Shaping a nanobody against a bacterial FHA domain

An asparagine in a surface loop was the most distinctive residue of the site on this target, a bacterial FHA domain-containing protein. It offered hydrogen bonds through both its side chain and its backbone. All structures and binding effects described here were predicted by computation, and none was measured in the laboratory.

Target sequence: MTNKTLIDEPLKVGEVAAIPGEIDARLQIVAGPDTGKILYLEDPITVLGREDDCHMVLDDPRVSNRHAIVYFAGGEFRARDLNSTNGSLINGSALTECAISDGDDIRVGKTVVRLVVDFRED

Starting nanobody sequence: QVQLQESGGGLVQPGGSLRLSCAASGSIFGIFPTGWYRQVPGKERELVATISDDGNTKFADSARGRFTISRGNAKNTVYLQMNNLKPEDTAVYYCWSLIRGGEISSTWGQGTQVTVSS

A model of the two together, with the target as the first chain:
């Protein structure tokens, strides 16, 4: 099993889609200056960064203005580093672009962001 | 409605130079990140160069040392300067970007032809 896509690719434009209504997903900050912050994922593309127009705004000086994204495509959540100055990690390994799942941790700077995915009940 | 427009392609002799532009249209706030890709018919689209919001650049091995990527004074334009062009650089060049025009979207341009031939 490989964790790497073939080459640095743009987002899979034809596959970015709305998160299915039966899925309740959020990003939860579990370490760093913004610990405890929660963002519910409602948009197909969610931007993490220091800039105030990001979806998840981070008060961490090691984080780039627009550092990484979390998005939904091809039936799965995915994370991508936006060629940030300090890079990103996924569960301790270098992040370029990969599928992510419930409980995965994305590190940007000193901030650790956890994806939490639940199924909605009626 | 936000679109990317490439320009600056054309016919050039080997060893020549071209400057490609990628500009966003419509009411938007900046382009980030932006990448240039190219495609030869029958082959996969391949990365040429990217520039991040922080100004970090990345180049394919085939472009390193010959091409540069930069942002214009306006936040909505990115340039690819291509020097010492070779016949194997012949391709359709596309730009790709995340564009903020309201919500953030992933957008490709329509492409500009670069032909390097005697």
């Amino acid at each position: 099993m490989t964790n790497k896509t073939l080459i640095d690719e743009p987002l899979k434009v034809g596959e970015v889609a709305a998160i299915p209504g039966e899925i309740d997903a959020r990003l939860q900050i579990v370490a760093g200056p913004d610990t405890g912050k929660i963002l519910y994922l409602e948009d197909p593309i969610t931007v993490l960064g220091r800039e105030d127009d990001c979806h998840m705004v981070l008060d961490d000086p090691r984080v780039s203005n627009r550092h990484a994204i979390v998005y939904f495509a091809g039936g799965e959540f995915r994370a991508r580093d936006l060629n940030s100055t300090n890079g990103s990690l996924i569960n301790g390994s270098a992040l370029t672009e990969c599928a992510i799942s419930d409980g995965d941790d994305i590190r940007v700077g000193k901030t650790v962001v956890r994806l939490v995915v639940d199924f909605r009940e009626d | 409605q936000v679109q990317l427009q490439e320009s600056g392609g054309g016919l050039v002799q080997p060893g020549g130079s071209l400057r490609l532009s990628c500009a966003a249209s419509g009411s938007i706030f900046g382009i980030f990140p932006t990448g240039w890709y190219r495609q030869v018919p029958g082959k996969e689209r391949e990365l040429v160069a990217t520039i991040s919001d922080d100004g970090n650049t990345k180049f394919a091995d085939s472009a390193r040392g010959r091409f540069t990527i930069s942002r214009g004074n306006a936040k909505n334009t990115v340039y690819l300067q291509m020097n010492n062009l070779k016949p194997e650089d012949t391709a359709v060049y596309y730009c790709w970007s995340l564009i903020r025009g309201g919500e953030i979207s992933s957008t490709w341009g329509q492409g500009t032809q670069v032909t390097v031939s005697s």

Numbering runs sequentially along each chain, without an antibody scheme. The asparagine was target N83, and the site also included the aliphatic L82, V47 and I45, the basic R66 and several acidic residues. Initially the binder's CDR2 hydrogen-bonded to N83, CDR1 lay against R66 and L82, and CDR3 reached V47 and the target's D53. All mutations were in the binder, and each variant was compared with the parent sequence, meaning the best design up to that point.

For mutant F32->R + S52->V + K58->D + S106->L, predicted target binding was greatly diminished. No reliable bound arrangement emerged, so the causes could only be inferred. R32 put a positive charge where phenylalanine had rested on target R66, V52 lacked the hydroxyl that had bonded to target N83, and D58 reversed the charge that had paired with target D8.

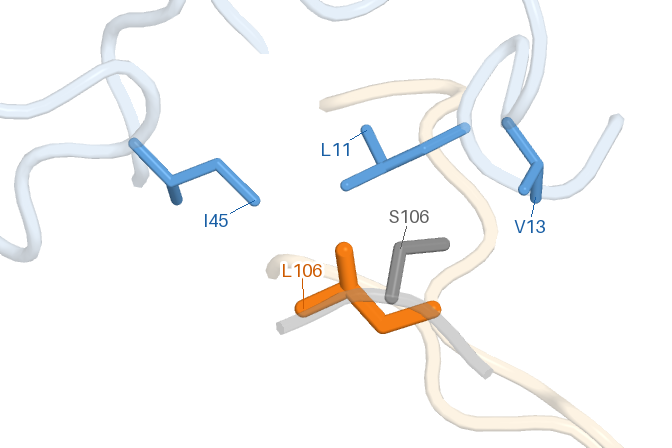
S106->L is laid onto the parent's pose near target L11, V13 and I45, with the old side chain gray, the new one orange and target residues blue. Dashes in these pictures mark polar contacts in a single prediction; a bond that most other predictions lack is treated as absent in the text.

F32->I + P33->L + S106->A, compared with the parent sequence, produced much tighter predicted binding. Proline had met only target L82, whereas leucine spread across R80, L82 and N83, plausibly covering more of that surface. I32 kept the contact with target R66, and A106 settled against target V13. Binder S52 lost its hold on N83, but T50 gained a backbone hydrogen bond there and K58 paired with target D81. All three mutations were carried forward.

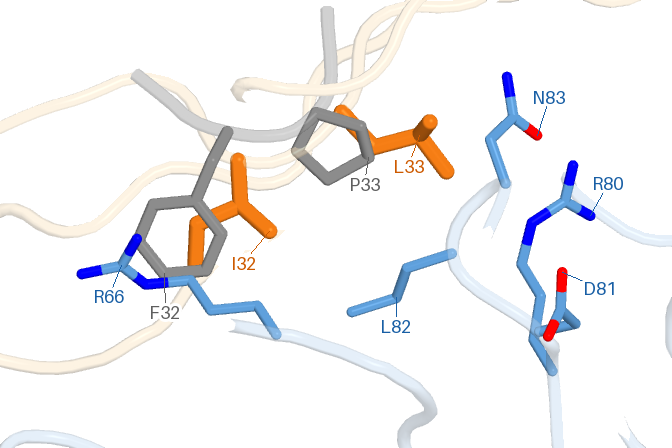
P33->L and F32->I are shown with target R66, R80, L82 and N83.

I32->L + L33->P + R100->Q probably impaired binding severely, according to the prediction. L32 only grazed target R66, and P33 retreated to target L82 alone. The recently gained contacts of binder T50 and K58 disappeared. Q100 hydrogen-bonded to target D53 and R66 but could not keep the arginine's salt bridge with the former, so both packing and charge pairing may have suffered.

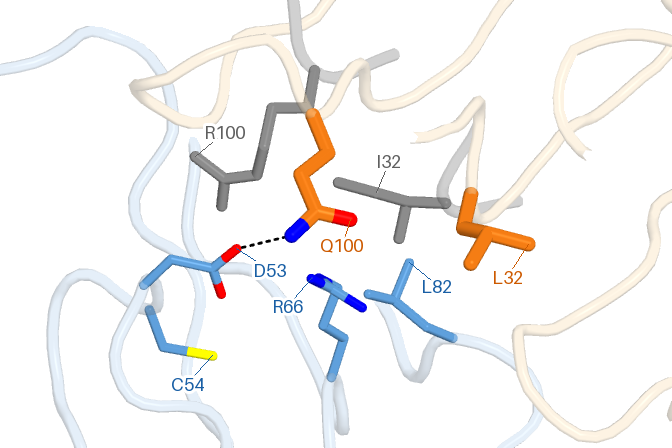
R100->Q and I32->L are shown with target D53, R66 and L82.

Against the target, the S52->N + E103->L form was predicted to perform better than the parent sequence. Serine had scarcely reached the target loop, while the longer asparagine hydrogen-bonded to the backbone of L82 and N83 and lay against N83. An amide suits exposed backbone because it can both donate and accept hydrogen bonds. L103 merely brushed target D43, although removing a negative charge nearby may also have helped. This variant became the parent.

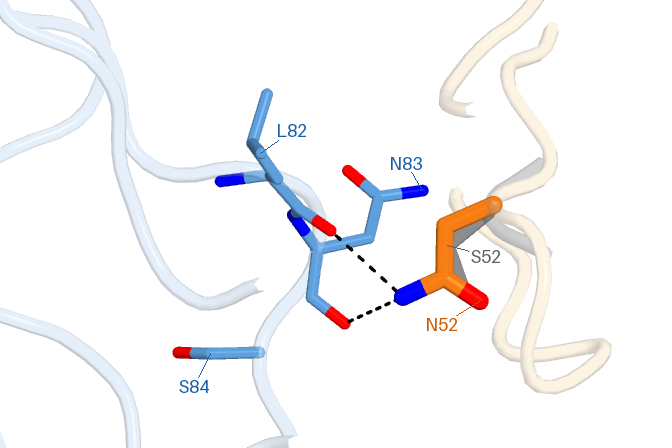
S52->N is shown with target L82, N83 and S84.

In mutant G30->R + D54->E + L98->I + I104->V, modelled target binding was enhanced. Where glycine had made no lasting contact, R30 formed a salt bridge with target D53 and lay along target R66 despite their like charges. Binder R100 meanwhile lost its own bridge to that aspartate. The longer E54 reached target N65 with a hydrogen bond, V104 stayed on target I45 and V47, and I98 largely gave up the leucine's packing. The new polar contacts may have outweighed these losses, and the whole set was retained.

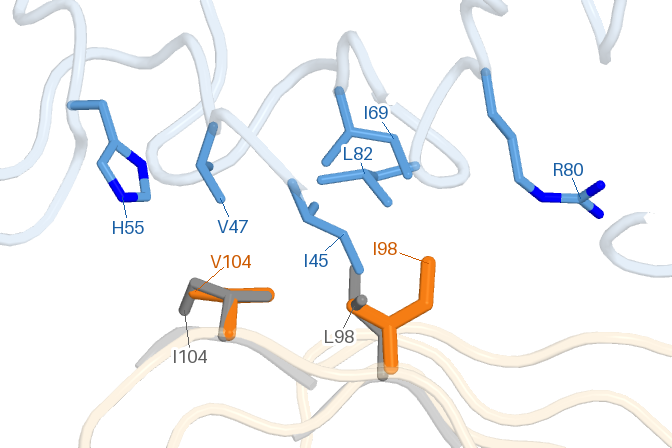
I104->V and L98->I are shown with target I45, V47, I69 and L82.

F29->L + I51->L + D53->S + L103->V gave looser predicted binding than the parent sequence. Binder positions 29, 51 and 103 had been marginal contacts. The clearest chemical change was at binder position 53, where the short, neutral serine could not maintain the salt bridge with target R66.

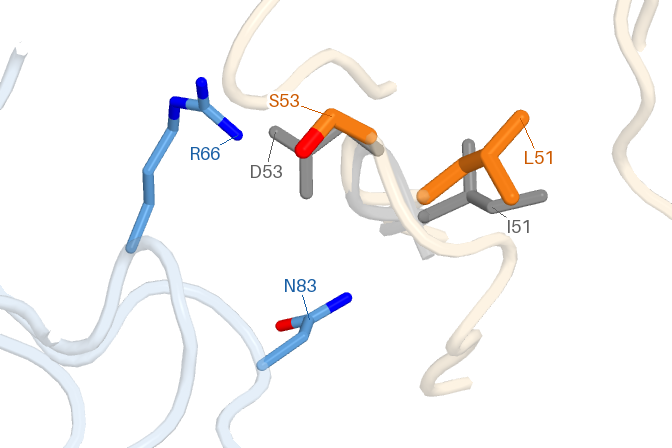
D53->S and I51->L are shown with target R66 and N83.

T50->Q + N52->Q + N56->S + S105->T was predicted to impair binding heavily. T50, N52 and N56 had all hydrogen-bonded to target N83, and none of their replacements did. Q52 lay on target R66 instead, S56 lost steady contact, and T105 remained peripheral. The binder shifted, with CDR3 gaining contacts at target D43 and P44. Polarity alone was apparently insufficient around N83, where side-chain length also seemed to matter.

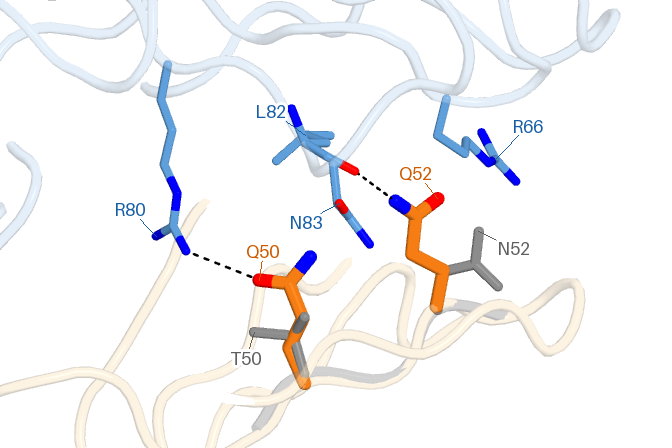
N52->Q and T50->Q are shown near target R66, L82 and N83, with the old binder laid onto the new pose.

The R30->K + I51->P + D53->E + R100->K form performed far worse than the parent sequence in the prediction. Although every charge was conserved, no dependable complex was obtained. Proline may have distorted the strand between binder T50 and N52, and the lysines may have been poor substitutes for arginine at target D53.

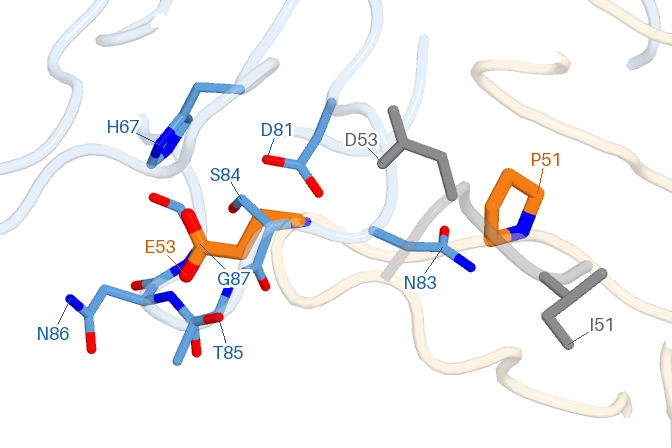
D53->E and I51->P are laid onto the parent's pose near target D81, N83 and T85.

With D53->P + V104->T, computed target binding fell sharply. Proline removed the salt bridge to target R66, and binder R30 also lost its contacts with target D53 and R66. T104 still rested on target I45 and V47, but brought a hydroxyl to a nonpolar patch. Either change could have been costly.

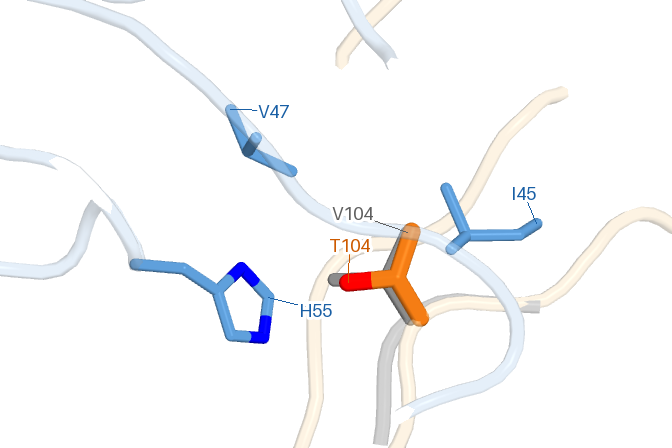
V104->T is shown with target I45, V47 and H55.

R30->Q + L33->F + L103->R produced predicted binding about equivalent to that of the parent sequence, which was kept. Q30 lost the arginine's contacts, but R103 formed a salt bridge with target D43 and binder R100 regained one with target D53. F33 covered the same target residues as leucine. The binder shifted and its Y37 left target E9 and P10, so gains and losses perhaps cancelled.

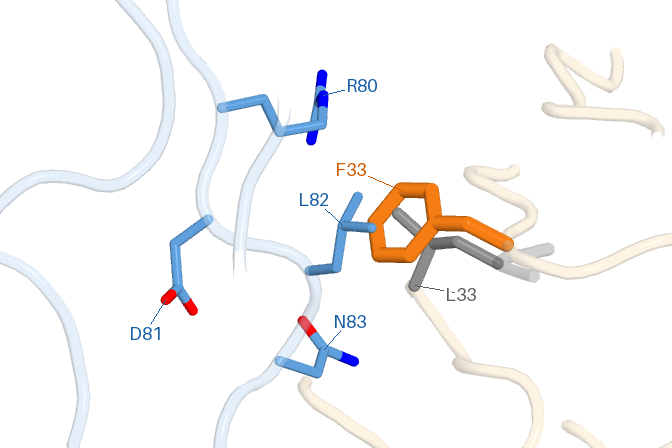
L33->F is shown with target R80, L82 and N83.

T57->Q + I98->E + A106->F was expected to impair binding greatly. The modelled complex was too uncertain to interpret. T57 had hardly touched the target, but E98 would have placed a charge near target I69 and L82, and F106 a bulky ring where alanine had fitted against target L11.

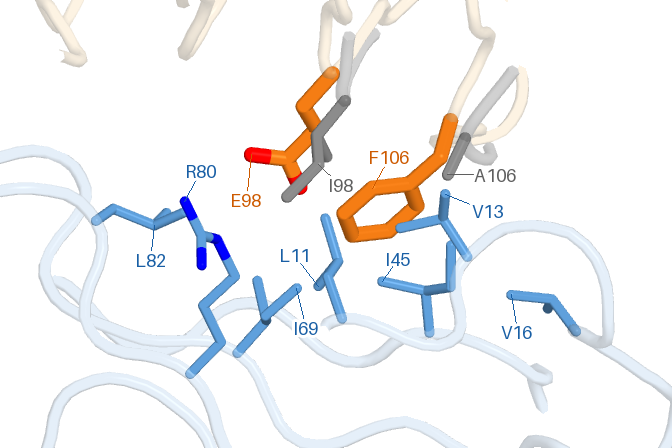
A106->F and I98->E are shown with target L11, V13, I69 and L82.

Against the target, the I51->F + D53->Y + K58->R form was predicted to do worse than the parent sequence. R58 reproduced the lysine's salt bridge with target D81 and its contact with N83, while F51 stayed marginal. Y53 made no lasting contact, which left the lost pairing with target R66 as the likeliest explanation.

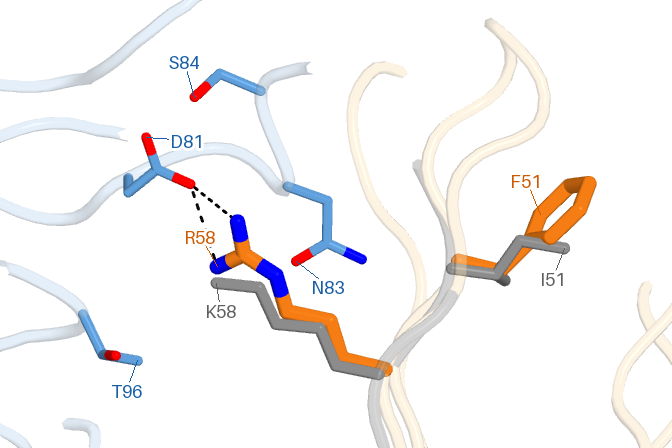
K58->R and I51->F are shown with target D81, N83 and S84.

For mutant E54->R + R100->F + A106->S, predicted target binding was strongly diminished. R54 lost the hydrogen bond to target N65, and S106 contacted target V13 instead of L11. F100 packed against target V47, D53 and R66, but could not hydrogen-bond to the aspartate's backbone as arginine had. The added packing apparently did not repay the lost polar interactions.

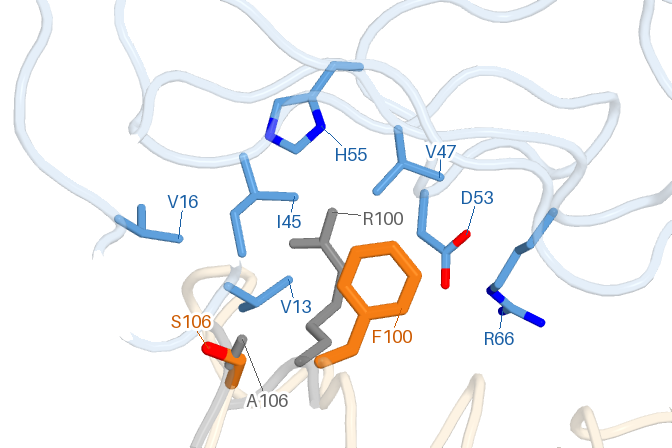
R100->F and A106->S are shown with target V13, V47, D53 and R66.

R30->N + I98->G, relative to the parent sequence, produced much looser predicted binding. No credible pose was found. N30 could not form the salt bridge with target D53, yet glutamine had been tolerated there alongside other mutations. I98 had touched the target only lightly, so glycine may have acted by loosening CDR3 or leaving a cavity.

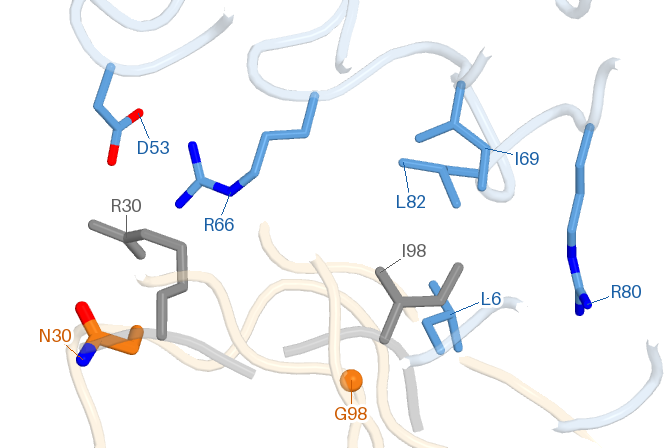
R30->N and I98->G are shown with target D53, R66, I69 and L82.

L33->P + D53->E + T57->V probably weakened binding substantially, as modelled. E53 kept the salt bridge with target R66 and added packing, and V57 remained peripheral. P33 again failed to reach target R80 and N83, while binder I32 lost contact with target L82. This suggested that position 33 needed a larger side chain, although the mutation was not tested alone.

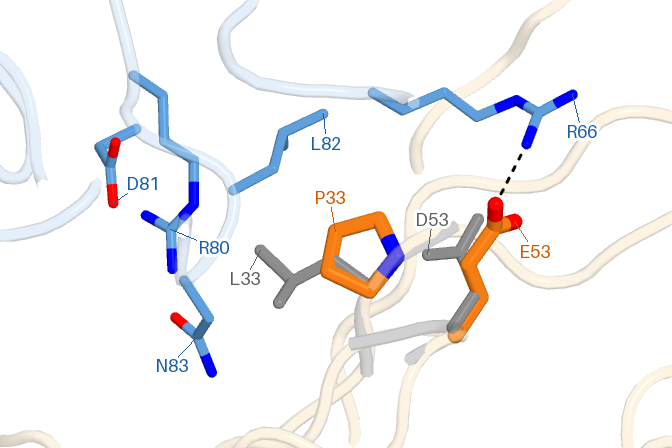
L33->P and D53->E are shown with target R66, R80, L82 and N83.

The N52->Y + D53->E form was computed to perform far worse than the parent sequence. Its placement on the target was unreliable. Because E53 had been able to pair with target R66 in the preceding variant, suspicion fell mainly on tyrosine, whose ring was unlikely to fit where asparagine had bonded to the backbone of target L82 and N83.

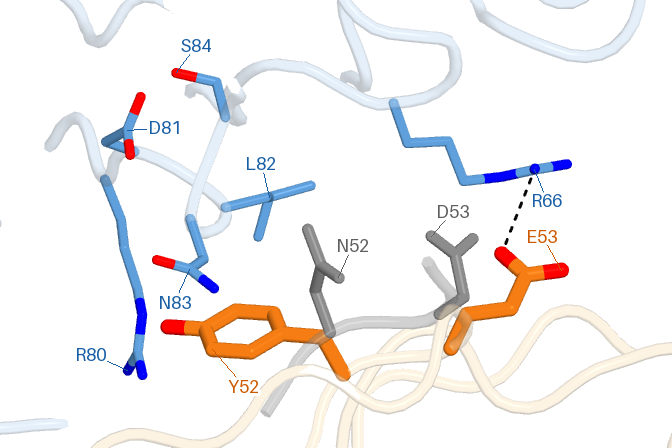
N52->Y and D53->E are shown with target R66, L82 and N83.

In mutant I32->R + N52->E, modelled target binding was markedly reduced. Again no trustworthy pose resulted. R32 would have replaced a nonpolar contact on target R66 and L82 with a charge likely to repel R66. The carboxylate of E52, unlike an amide, could not donate hydrogen bonds to the target backbone.

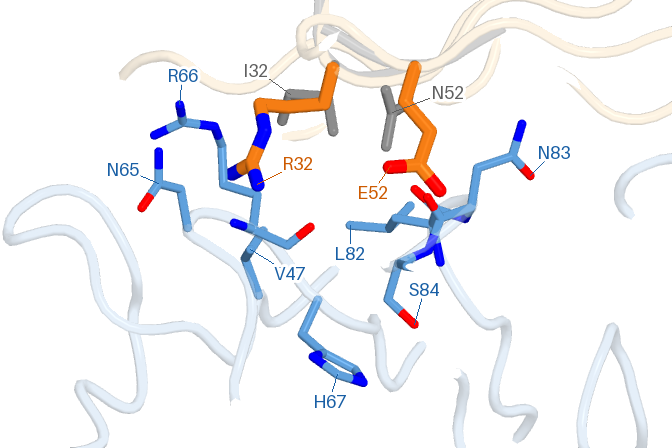
I32->R and N52->E are laid onto the parent's pose near target R66, L82 and N83.

T50->H + D53->Q + W96->F gave far looser predicted binding than the parent sequence. H50 hydrogen-bonded to target R80 but lost the threonine's bonds to N83. Q53 met target R66 with a neutral hydrogen bond in place of a salt bridge, and the smaller F96 kept target L11 while exchanging R80 for V13. Binder K58 also parted from target D81. The substitute contacts seemed not to compensate.

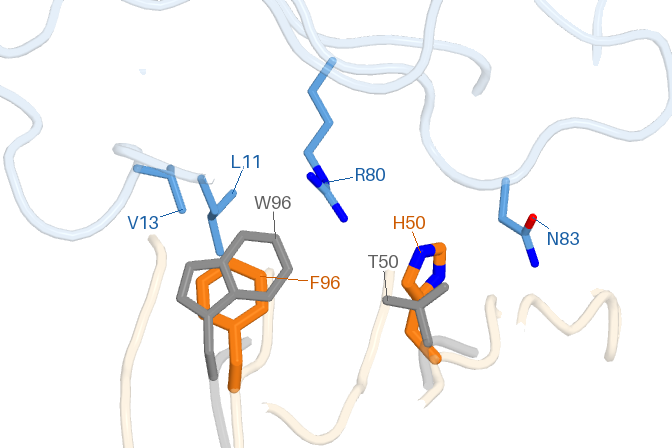
W96->F and T50->H are shown with target L11, V13, R80 and N83.

The best design overall therefore carried G30->R + F32->I + P33->L + S52->N + D54->E + L98->I + E103->L + I104->V + S106->A. Its interface was modelled with confidence, and its predicted binding was far better than that of the starting nanobody.

Final nanobody sequence: QVQLQESGGGLVQPGGSLRLSCAASGSIFRIILTGWYRQVPGKERELVATINDEGNTKFADSARGRFTISRGNAKNTVYLQMNNLKPEDTAVYYCWSIIRGGLVSATWGQGTQVTVSS

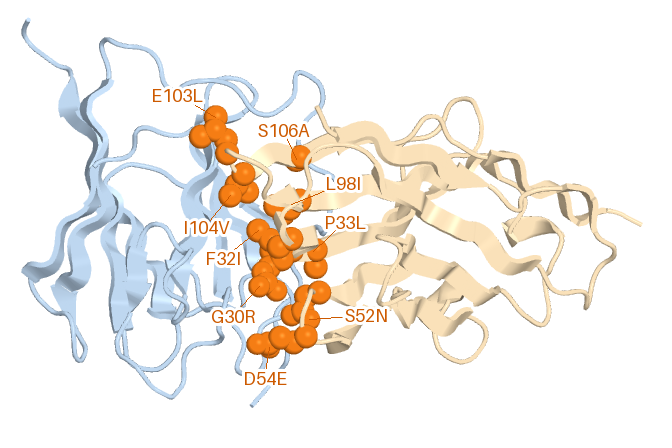
The final complex is shown with the target pale blue, the binder pale orange and the side chains that differ from the start as orange spheres.

Since mutations always came in groups, the preferences at single positions remained inferences. The predictions favored compact polar side chains around target N83, namely binder T50, N52 and N56, with a basic residue at 58 for target D81. They favored isoleucine at 32 against target R66 and L82, and leucine or perhaps phenylalanine at 33 across R80, L82 and N83. Among charged residues, they favored aspartate at binder 53 for target R66, glutamate at 54 for target N65, and arginine at 100 and less strictly at 30 for target D53. Binder W96, V104 and A106 supplied nonpolar packing on target L11, I45 and V47. The changes to avoid, on these predictions, were proline at 33, arginine at 32, longer or bulkier residues at 50 and 52, loss of the acid at 53, and glutamate or glycine at 98.